Target, the bacterial enzyme 2,3,4,5-tetrahydropyridine-2,6-dicarboxylate N-acetyltransferase: MAHIIPLDNGVPKADDAAFLAPTATLSGDVIMAEDSSAFYGVSVRGDTATISVGERTNLQDNVVLHADEDYPCTVGNDVTVGHSAVVHGCTIGDRTLIGMSATIMNGAEIGKDCLVAAGALVLEGTKVPDGSLIAGAPAKVRRELTQEELDFLPQSAAHYVQTARRHAKAID

Starting binder, a 116-residue nanobody (VHH): QLQLVESGGGLVQAGGSLRLSCTASGSIFRMGWFRQGPGKEREFVAYIFFDIGIPYYADSVKGRFTISRDNAKNTLYLQMNSLKSEDTAVYYCAAFSEDNLDERVWGKGTRVTVSS

The target site combined a helical stretch (Glu148, Glu149, Asp151, Phe152, Gln155, Ser156, His159, Tyr160) with strand residues (Leu115, Leu133, Ala135, Arg142, Arg143) and loop residues (Leu97, Met100, Ala118, Thr146). Numbering runs sequentially along each chain and follows no antibody scheme.

Every binding verdict here came from scoring the interface of a predicted structure, so neither structures nor outcomes were measured. Each variant was made from the best design so far, called the incumbent. The first incumbent was the starting nanobody, which could not be placed reliably on the target.

## Variant 1: positions 51 and 96

The binder's Asp51 in CDR2 and Phe96 in CDR3 were both mutated to Trp, with no dependable starting contacts known for either. The variant was a poorer predicted binder and was dropped. It too lacked a reliable pose, so contacts could not explain the decline.

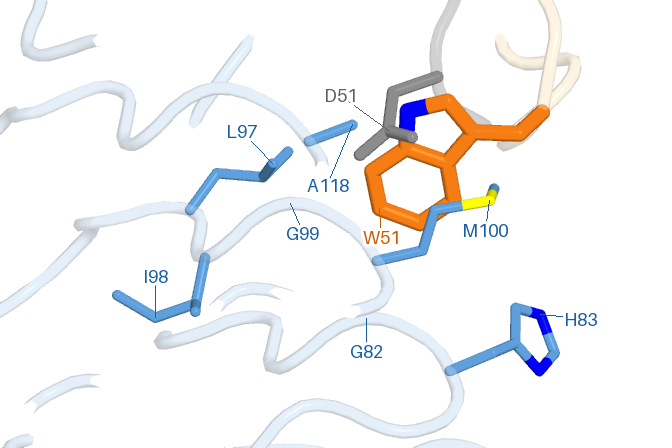
Asp51 to Trp near target His83, Leu97, Met100 and Ala118, with the old side chain gray, the new one orange and target residues blue. Throughout, dashed lines are the polar contacts of just the one model drawn; the text follows the consensus of the predictions, so the two can differ.

## Variant 2: position 102

Asp102 to Glu lengthened an acidic CDR3 side chain whose partners were unknown. This was predicted to strengthen binding, and the variant became the incumbent. A credible pose emerged, with Glu102 lying against target Arg142. The extra methylene probably helped the carboxylate reach that positive side chain.

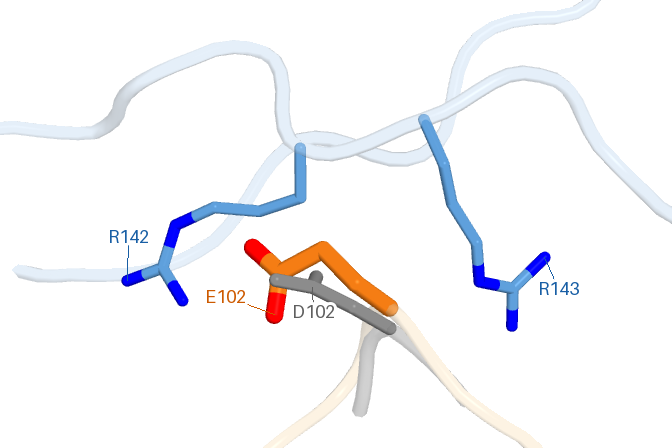
Asp102 to Glu beside target Arg142 and Arg143.

## Variant 3: position 96

Phe96 to Tyr added a hydroxyl to a CDR3 ring that touched target Arg143 and Thr146. The variant was predicted to bind more tightly and was carried forward.

Tyr96 kept only the Arg143 contact, and binder Phe49 left target Leu97. However, binder Arg30 gained a hydrogen bond to target Thr146 and packing against Glu148. The benefit may therefore have been indirect, arising from a better seating of Arg30.

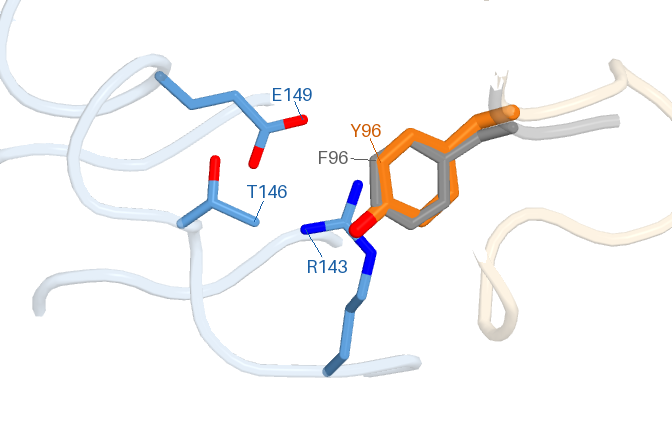
Phe96 to Tyr with target Arg143, Thr146 and Glu149.

## Variant 4: position 56

Tyr56 to Lys replaced a ring at the end of CDR2 that rested on target Asp151, Phe152 and Gln155. Predicted binding was far weaker, and the incumbent stayed. The nanobody no longer had a trustworthy placement. Although lysine could in principle pair with Asp151, its flexible chain probably could not replace a broad ring against the helix.

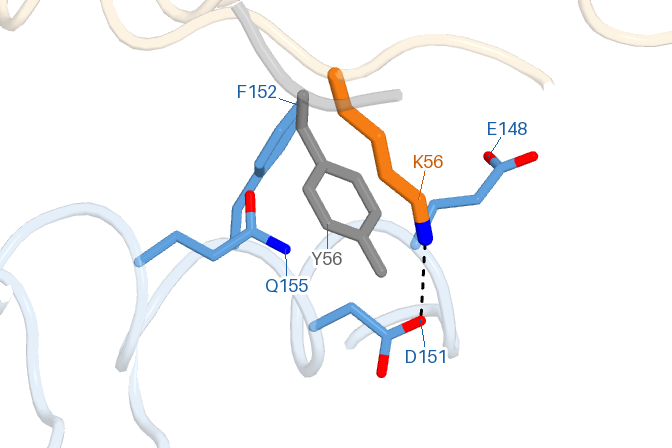
Tyr56 to Lys facing target Asp151, Phe152 and Gln155.

## Variant 5: positions 56 and 96

Tyr56 to Trp enlarged the ring on target Asp151, Phe152 and Gln155, while Tyr96 to Ala removed the ring on target Arg143. Together they were predicted to destabilize the complex severely, and neither was kept. No reliable pose remained. Crowding at the helix, lost packing on Arg143, or both could have been responsible.

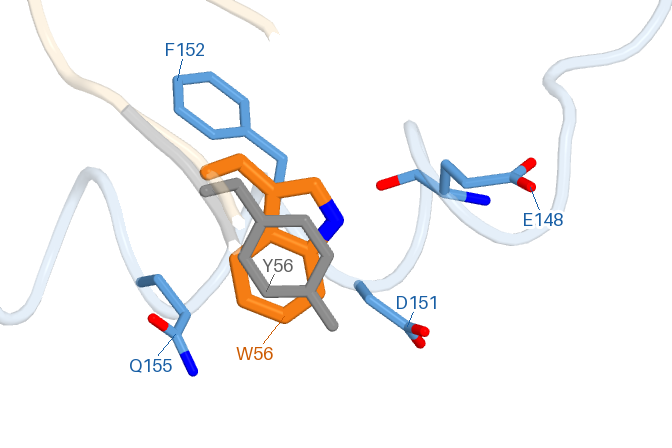
Tyr56 to Trp alongside target Asp151, Phe152 and Gln155.

## Variant 6: positions 52 and 54

Ile52 to Thr and Ile54 to Phe altered two hydrophobic CDR2 residues. The first had touched target Leu97 and Phe152, the second target Phe152, His159 and Tyr160. This much poorer predicted binder was discarded, and its placement was too uncertain to yield contacts. Threonine may have been too small and polar for the patch, or phenylalanine too bulky.

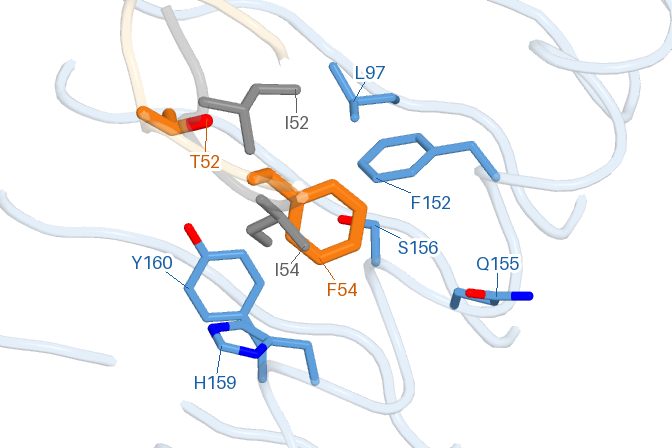
Ile52 to Thr and Ile54 to Phe, overlaid on the incumbent's pose, near target Leu97, Phe152, His159 and Tyr160.

## Variant 7: positions 54 and 102

Ile54 to Tyr changed the contact with target Phe152, His159 and Tyr160, and Glu102 to Ala removed a side chain that by now formed a salt bridge with target Arg142. The variant was predicted to bind far worse and was set aside. It had no dependable pose. Losing the charge pair and forcing a ring into the aromatic patch were both plausible costs.

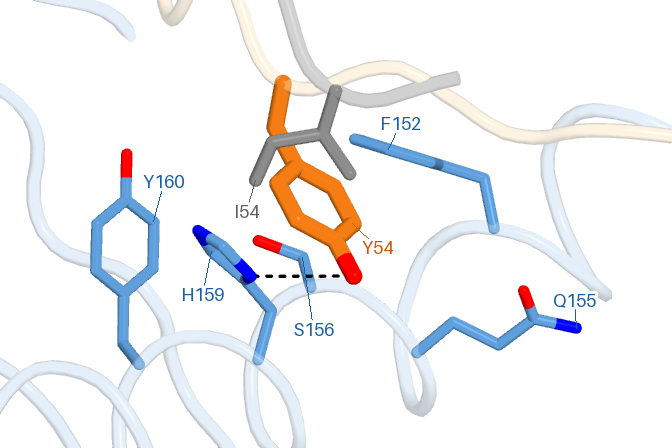
Ile54 to Tyr among target Phe152, His159 and Tyr160.

## Variant 8: position 56

Tyr56 to Asn put a short amide in place of the ring on target Asp151, Phe152 and Gln155. The mutation was predicted to weaken binding greatly and was rejected. As with lysine, the pose became uncertain, suggesting that a polar group alone could not make up for tyrosine's packing surface.

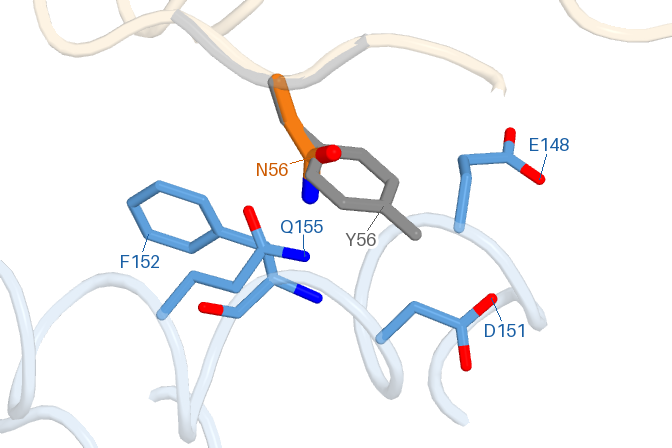
Tyr56 to Asn, superposed on the incumbent's pose, with target Asp151, Phe152 and Gln155.

## Variant 9: position 49

Phe49 to Leu shrank a CDR2 residue that contacted target Leu115 and Phe152. The variant was predicted to bind more weakly, so the incumbent stood. Leu49 retained Phe152 but traded Leu115 for target Leu97, and binder Tyr47 lost its hydrogen bond to the backbone of target Glu148. The shorter, branched side chain perhaps could not span the gap between Leu115 and Phe152.

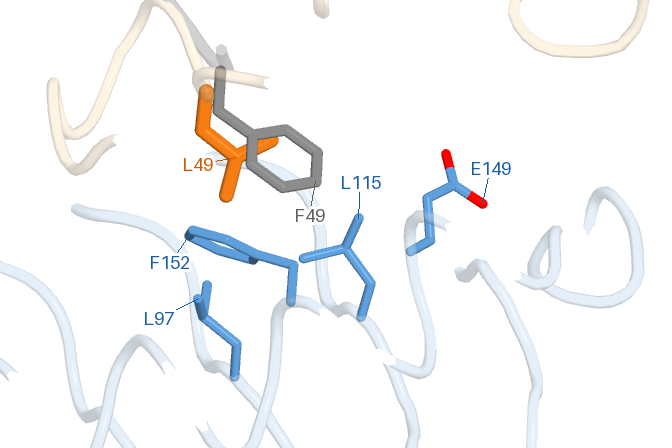
Phe49 to Leu amid target Leu97, Leu115 and Phe152.

## Variant 10: positions 47 and 56

Tyr47 to Arg, at the start of CDR2, came with Tyr56 to Phe. Tyr47 had leaned on target Glu148 and Phe152 and hydrogen bonded to the Glu148 backbone, while Tyr56 had covered target Asp151, Phe152 and Gln155. The pair was predicted to bind much worse and was not retained.

No convincing pose survived, despite the added positive charge near an acidic helix. The cause could have been the missing ring at 47, the missing hydroxyl at 56, or both.

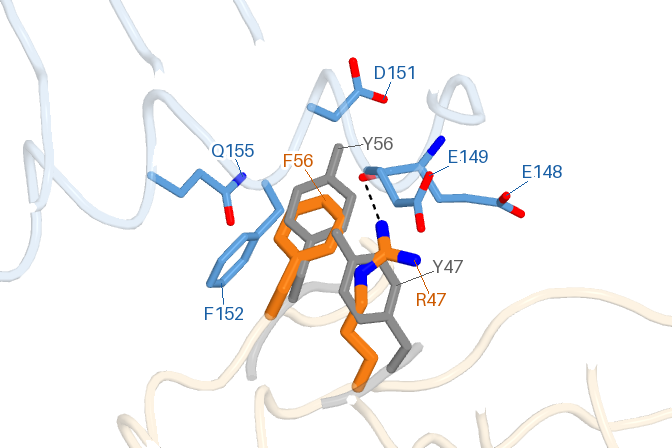
Tyr47 to Arg and Tyr56 to Phe along target Glu148, Glu149, Asp151, Phe152 and Gln155.

## Variant 11: positions 30 and 54

Arg30 to Leu in CDR1 was combined with Ile54 to Asn. Arg30 had formed salt bridges with target Glu148 and Glu149 and a hydrogen bond with Thr146, while sitting near the like charge of target Arg143. Ile54 had touched target Phe152, His159 and Tyr160. The result was a poorer predicted binder, and both mutations were dropped.

Leu30 touched only Glu149. Asn54 lost His159 but kept the other two partners and hydrogen bonded to Tyr160. Elsewhere, binder Asp51 reached target Ala118 and binder Ile52 left Phe152. Thinner hydrophobic packing may have outweighed the new contacts, though neither mutation's share was isolated.

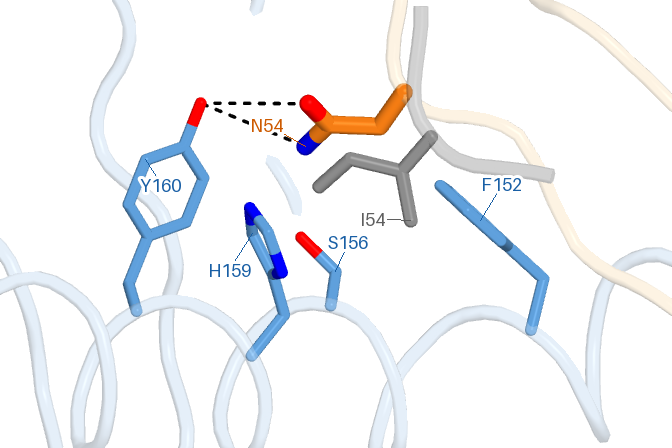
Ile54 to Asn near target Phe152, His159 and Tyr160.

## Variant 12: positions 56 and 96

Tyr56 to Asn, at the contact with target Asp151, Phe152 and Gln155, was paired with Tyr96 to Trp, at the contact with target Arg143. Predicted to bind far more weakly, the variant was discarded. Its pose was unreliable. Asn56 alone had caused a similar collapse, and the larger ring at 96 did not rescue it.

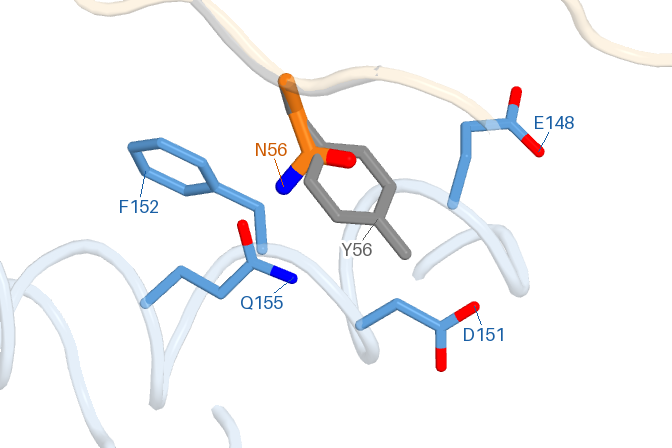
Tyr56 to Asn, with the variant laid over the incumbent's pose, beside target Asp151, Phe152 and Gln155.

## Variant 13: positions 30 and 104

Arg30 to Asn and Arg104 to Asn removed two positive charges. Arg30 had paired with target Glu148 and Glu149, and Arg104, in CDR3, with Glu148. The change was predicted to destabilize the complex greatly, leaving the incumbent in place. The variant could not be positioned with confidence, possibly because these glutamates had lost both of their salt bridge partners at once.

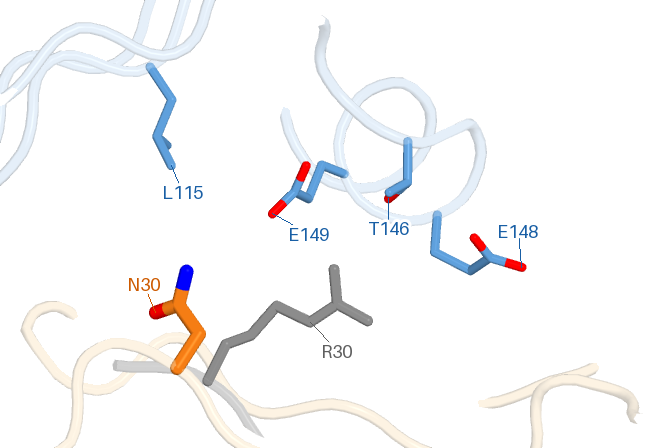
Arg30 to Asn with target Thr146, Glu148 and Glu149.

## Variant 14: position 54

Ile54 to Val trimmed a methyl group from the residue touching target Phe152, His159 and Tyr160. This was predicted to weaken binding and was not kept. Val54 reached the same partners, but binder Arg30 lost its hydrogen bond to target Thr146 and its packing on Glu148. A looser fit at 54 may have shifted the nanobody enough to disturb another loop.

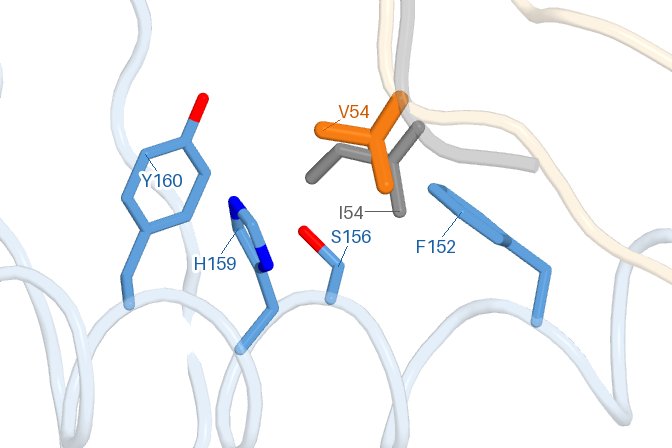
Ile54 to Val against target Phe152, His159 and Tyr160.

## Variant 15: positions 54 and 56

Ile54 to His and Tyr56 to Ser changed two residues that shared target Phe152 and together covered the helix from Asp151 to Tyr160. The variant was a far poorer predicted binder and was rejected. It lacked a credible pose, probably because the more polar replacements offered too little hydrophobic surface along the helix.

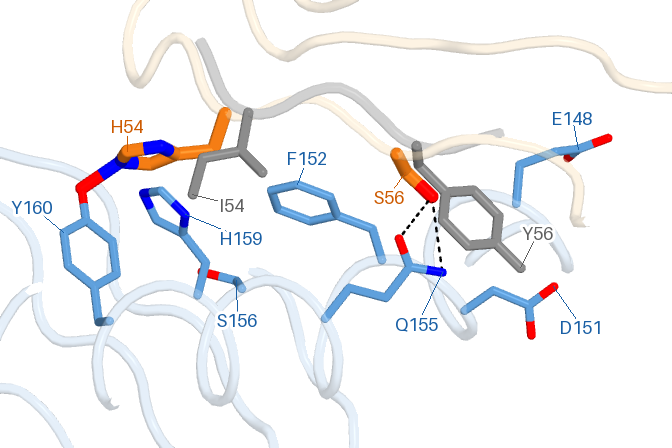
Ile54 to His and Tyr56 to Ser beside target Asp151, Phe152, Gln155, His159 and Tyr160.

## Variant 16: positions 30 and 98

Arg30 to Ser was made together with Glu98 to Thr in CDR3. Arg30 had engaged target Thr146, Glu148 and Glu149 while lying close to Arg143, whereas Glu98 had no consistent target contact. The variant was predicted to bind much more tightly and became the incumbent.

Ser30 only grazed Glu149, and Thr98 found no lasting partner. Binder Tyr47 gave up target Phe152 and its bond to the Glu148 backbone, instead packing against Glu149 and hydrogen bonding to it. Binder Phe49 also reached Glu149.

A small residue at 30 may have relieved repulsion from Arg143 and made room for these rings. Charge removal alone was an incomplete explanation, since the Leu30 and Asn30 variants had fared worse, albeit with other mutations. Thr98 might also have contributed, by reshaping CDR3 or reducing negative charge.

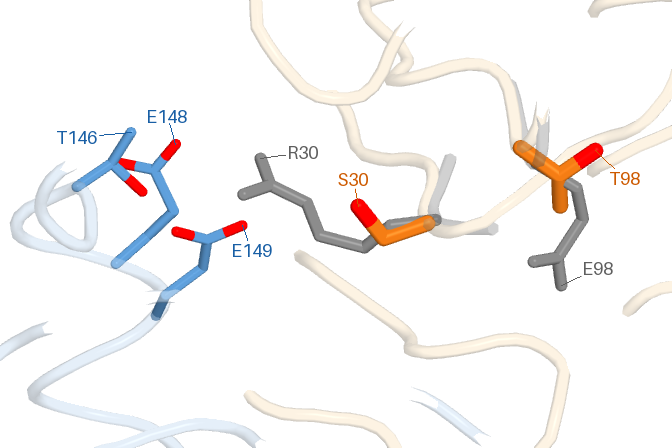
Arg30 to Ser and Glu98 to Thr with target Thr146, Glu148 and Glu149.

## Variant 17: positions 47 and 49

Tyr47 to Phe removed the hydroxyl from a residue that touched target Glu148 and hydrogen bonded to Glu149. Phe49 to Met replaced the ring on target Leu115, Glu149 and Phe152. The pair was predicted to stabilize the complex, and both were carried forward.

Phe47 lay against both glutamates and regained Phe152. Met49 held Leu115 and Phe152 but not Glu149, and binder Phe29 lost target Leu133. Better packing around Phe152 plausibly outweighed the lost hydrogen bond, with unbranched methionine spanning a gap that leucine had not. Neither mutation was tested alone.

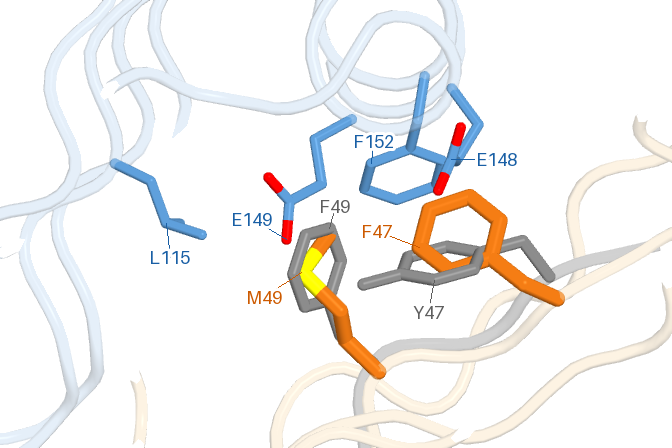
Tyr47 to Phe and Phe49 to Met near target Leu115, Glu148, Glu149 and Phe152.

## Variant 18: position 96

Tyr96 to Phe restored the original ring where tyrosine now touched target Arg143 and Thr146. Predicted binding was essentially unchanged, and the incumbent kept Tyr96. Phe96 made the same contacts. The hydroxyl seemed dispensable here, consistent with its earlier benefit having depended on binder Arg30, which was now gone.

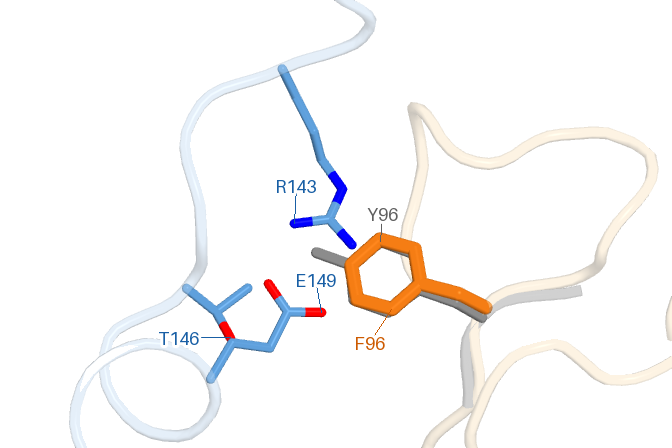
Tyr96 to Phe beside target Arg143, Thr146 and Glu149.

## What the predictions favored

The best design overall was variant 17: QLQLVESGGGLVQAGGSLRLSCTASGSIFSMGWFRQGPGKEREFVAFIMFDIGIPYYADSVKGRFTISRDNAKNTLYLQMNSLKSEDTAVYYCAAYSTDNLEERVWGKGTRVTVSS

It carried Arg30 to Ser, Tyr47 to Phe, Phe49 to Met, Phe96 to Tyr, Glu98 to Thr and Asp102 to Glu. It was a far better predicted binder than the starting nanobody, with a confidently modelled interface.

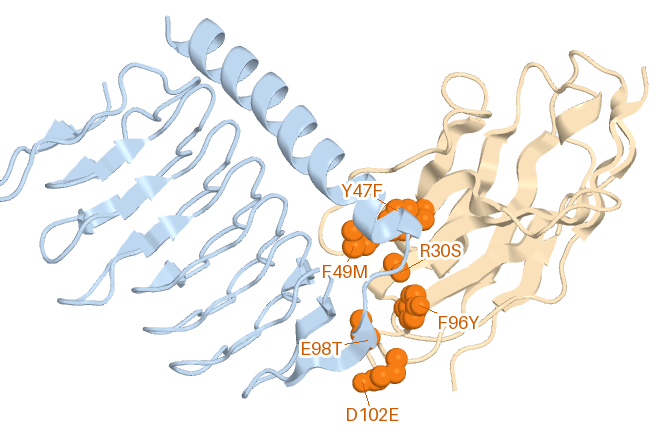
The whole final complex, with the target pale blue, the binder pale orange and side chains that differ from the start as orange spheres.

The predictions favored a hydrophobic cluster around target Phe152, built from binder Phe47, Met49, Ile52, Ile54 and Tyr56. Every variant that replaced Tyr56 was predicted to bind far worse, though only lysine and asparagine were tested alone. Position 54 did best with isoleucine, even compared with valine, and position 49 with a hydrophobic side chain able to reach target Leu115, which binder Phe29 also touched.

Around that core, the favored design paired binder Glu102 with target Arg142, where glutamate outperformed aspartate. Binder Arg104 paired with target Glu148, which also lay against framework residues Phe34 and Phe44. Either Tyr or Phe at binder position 96 covered target Arg143 and Thr146, while binder Leu101 touched target Leu133 and made a backbone hydrogen bond to Arg143. Small, neutral residues at binder positions 30 and 98 were favored as a pair, even at the cost of salt bridges.

The predictions argued against losing the ring at 56, shortening 54 or putting leucine at 49. On the less direct evidence of paired mutations, they also disfavored polar or aromatic residues at 54, threonine at 52, arginine at 47, tryptophan or alanine at 96, and removing the charge at 102 or 104.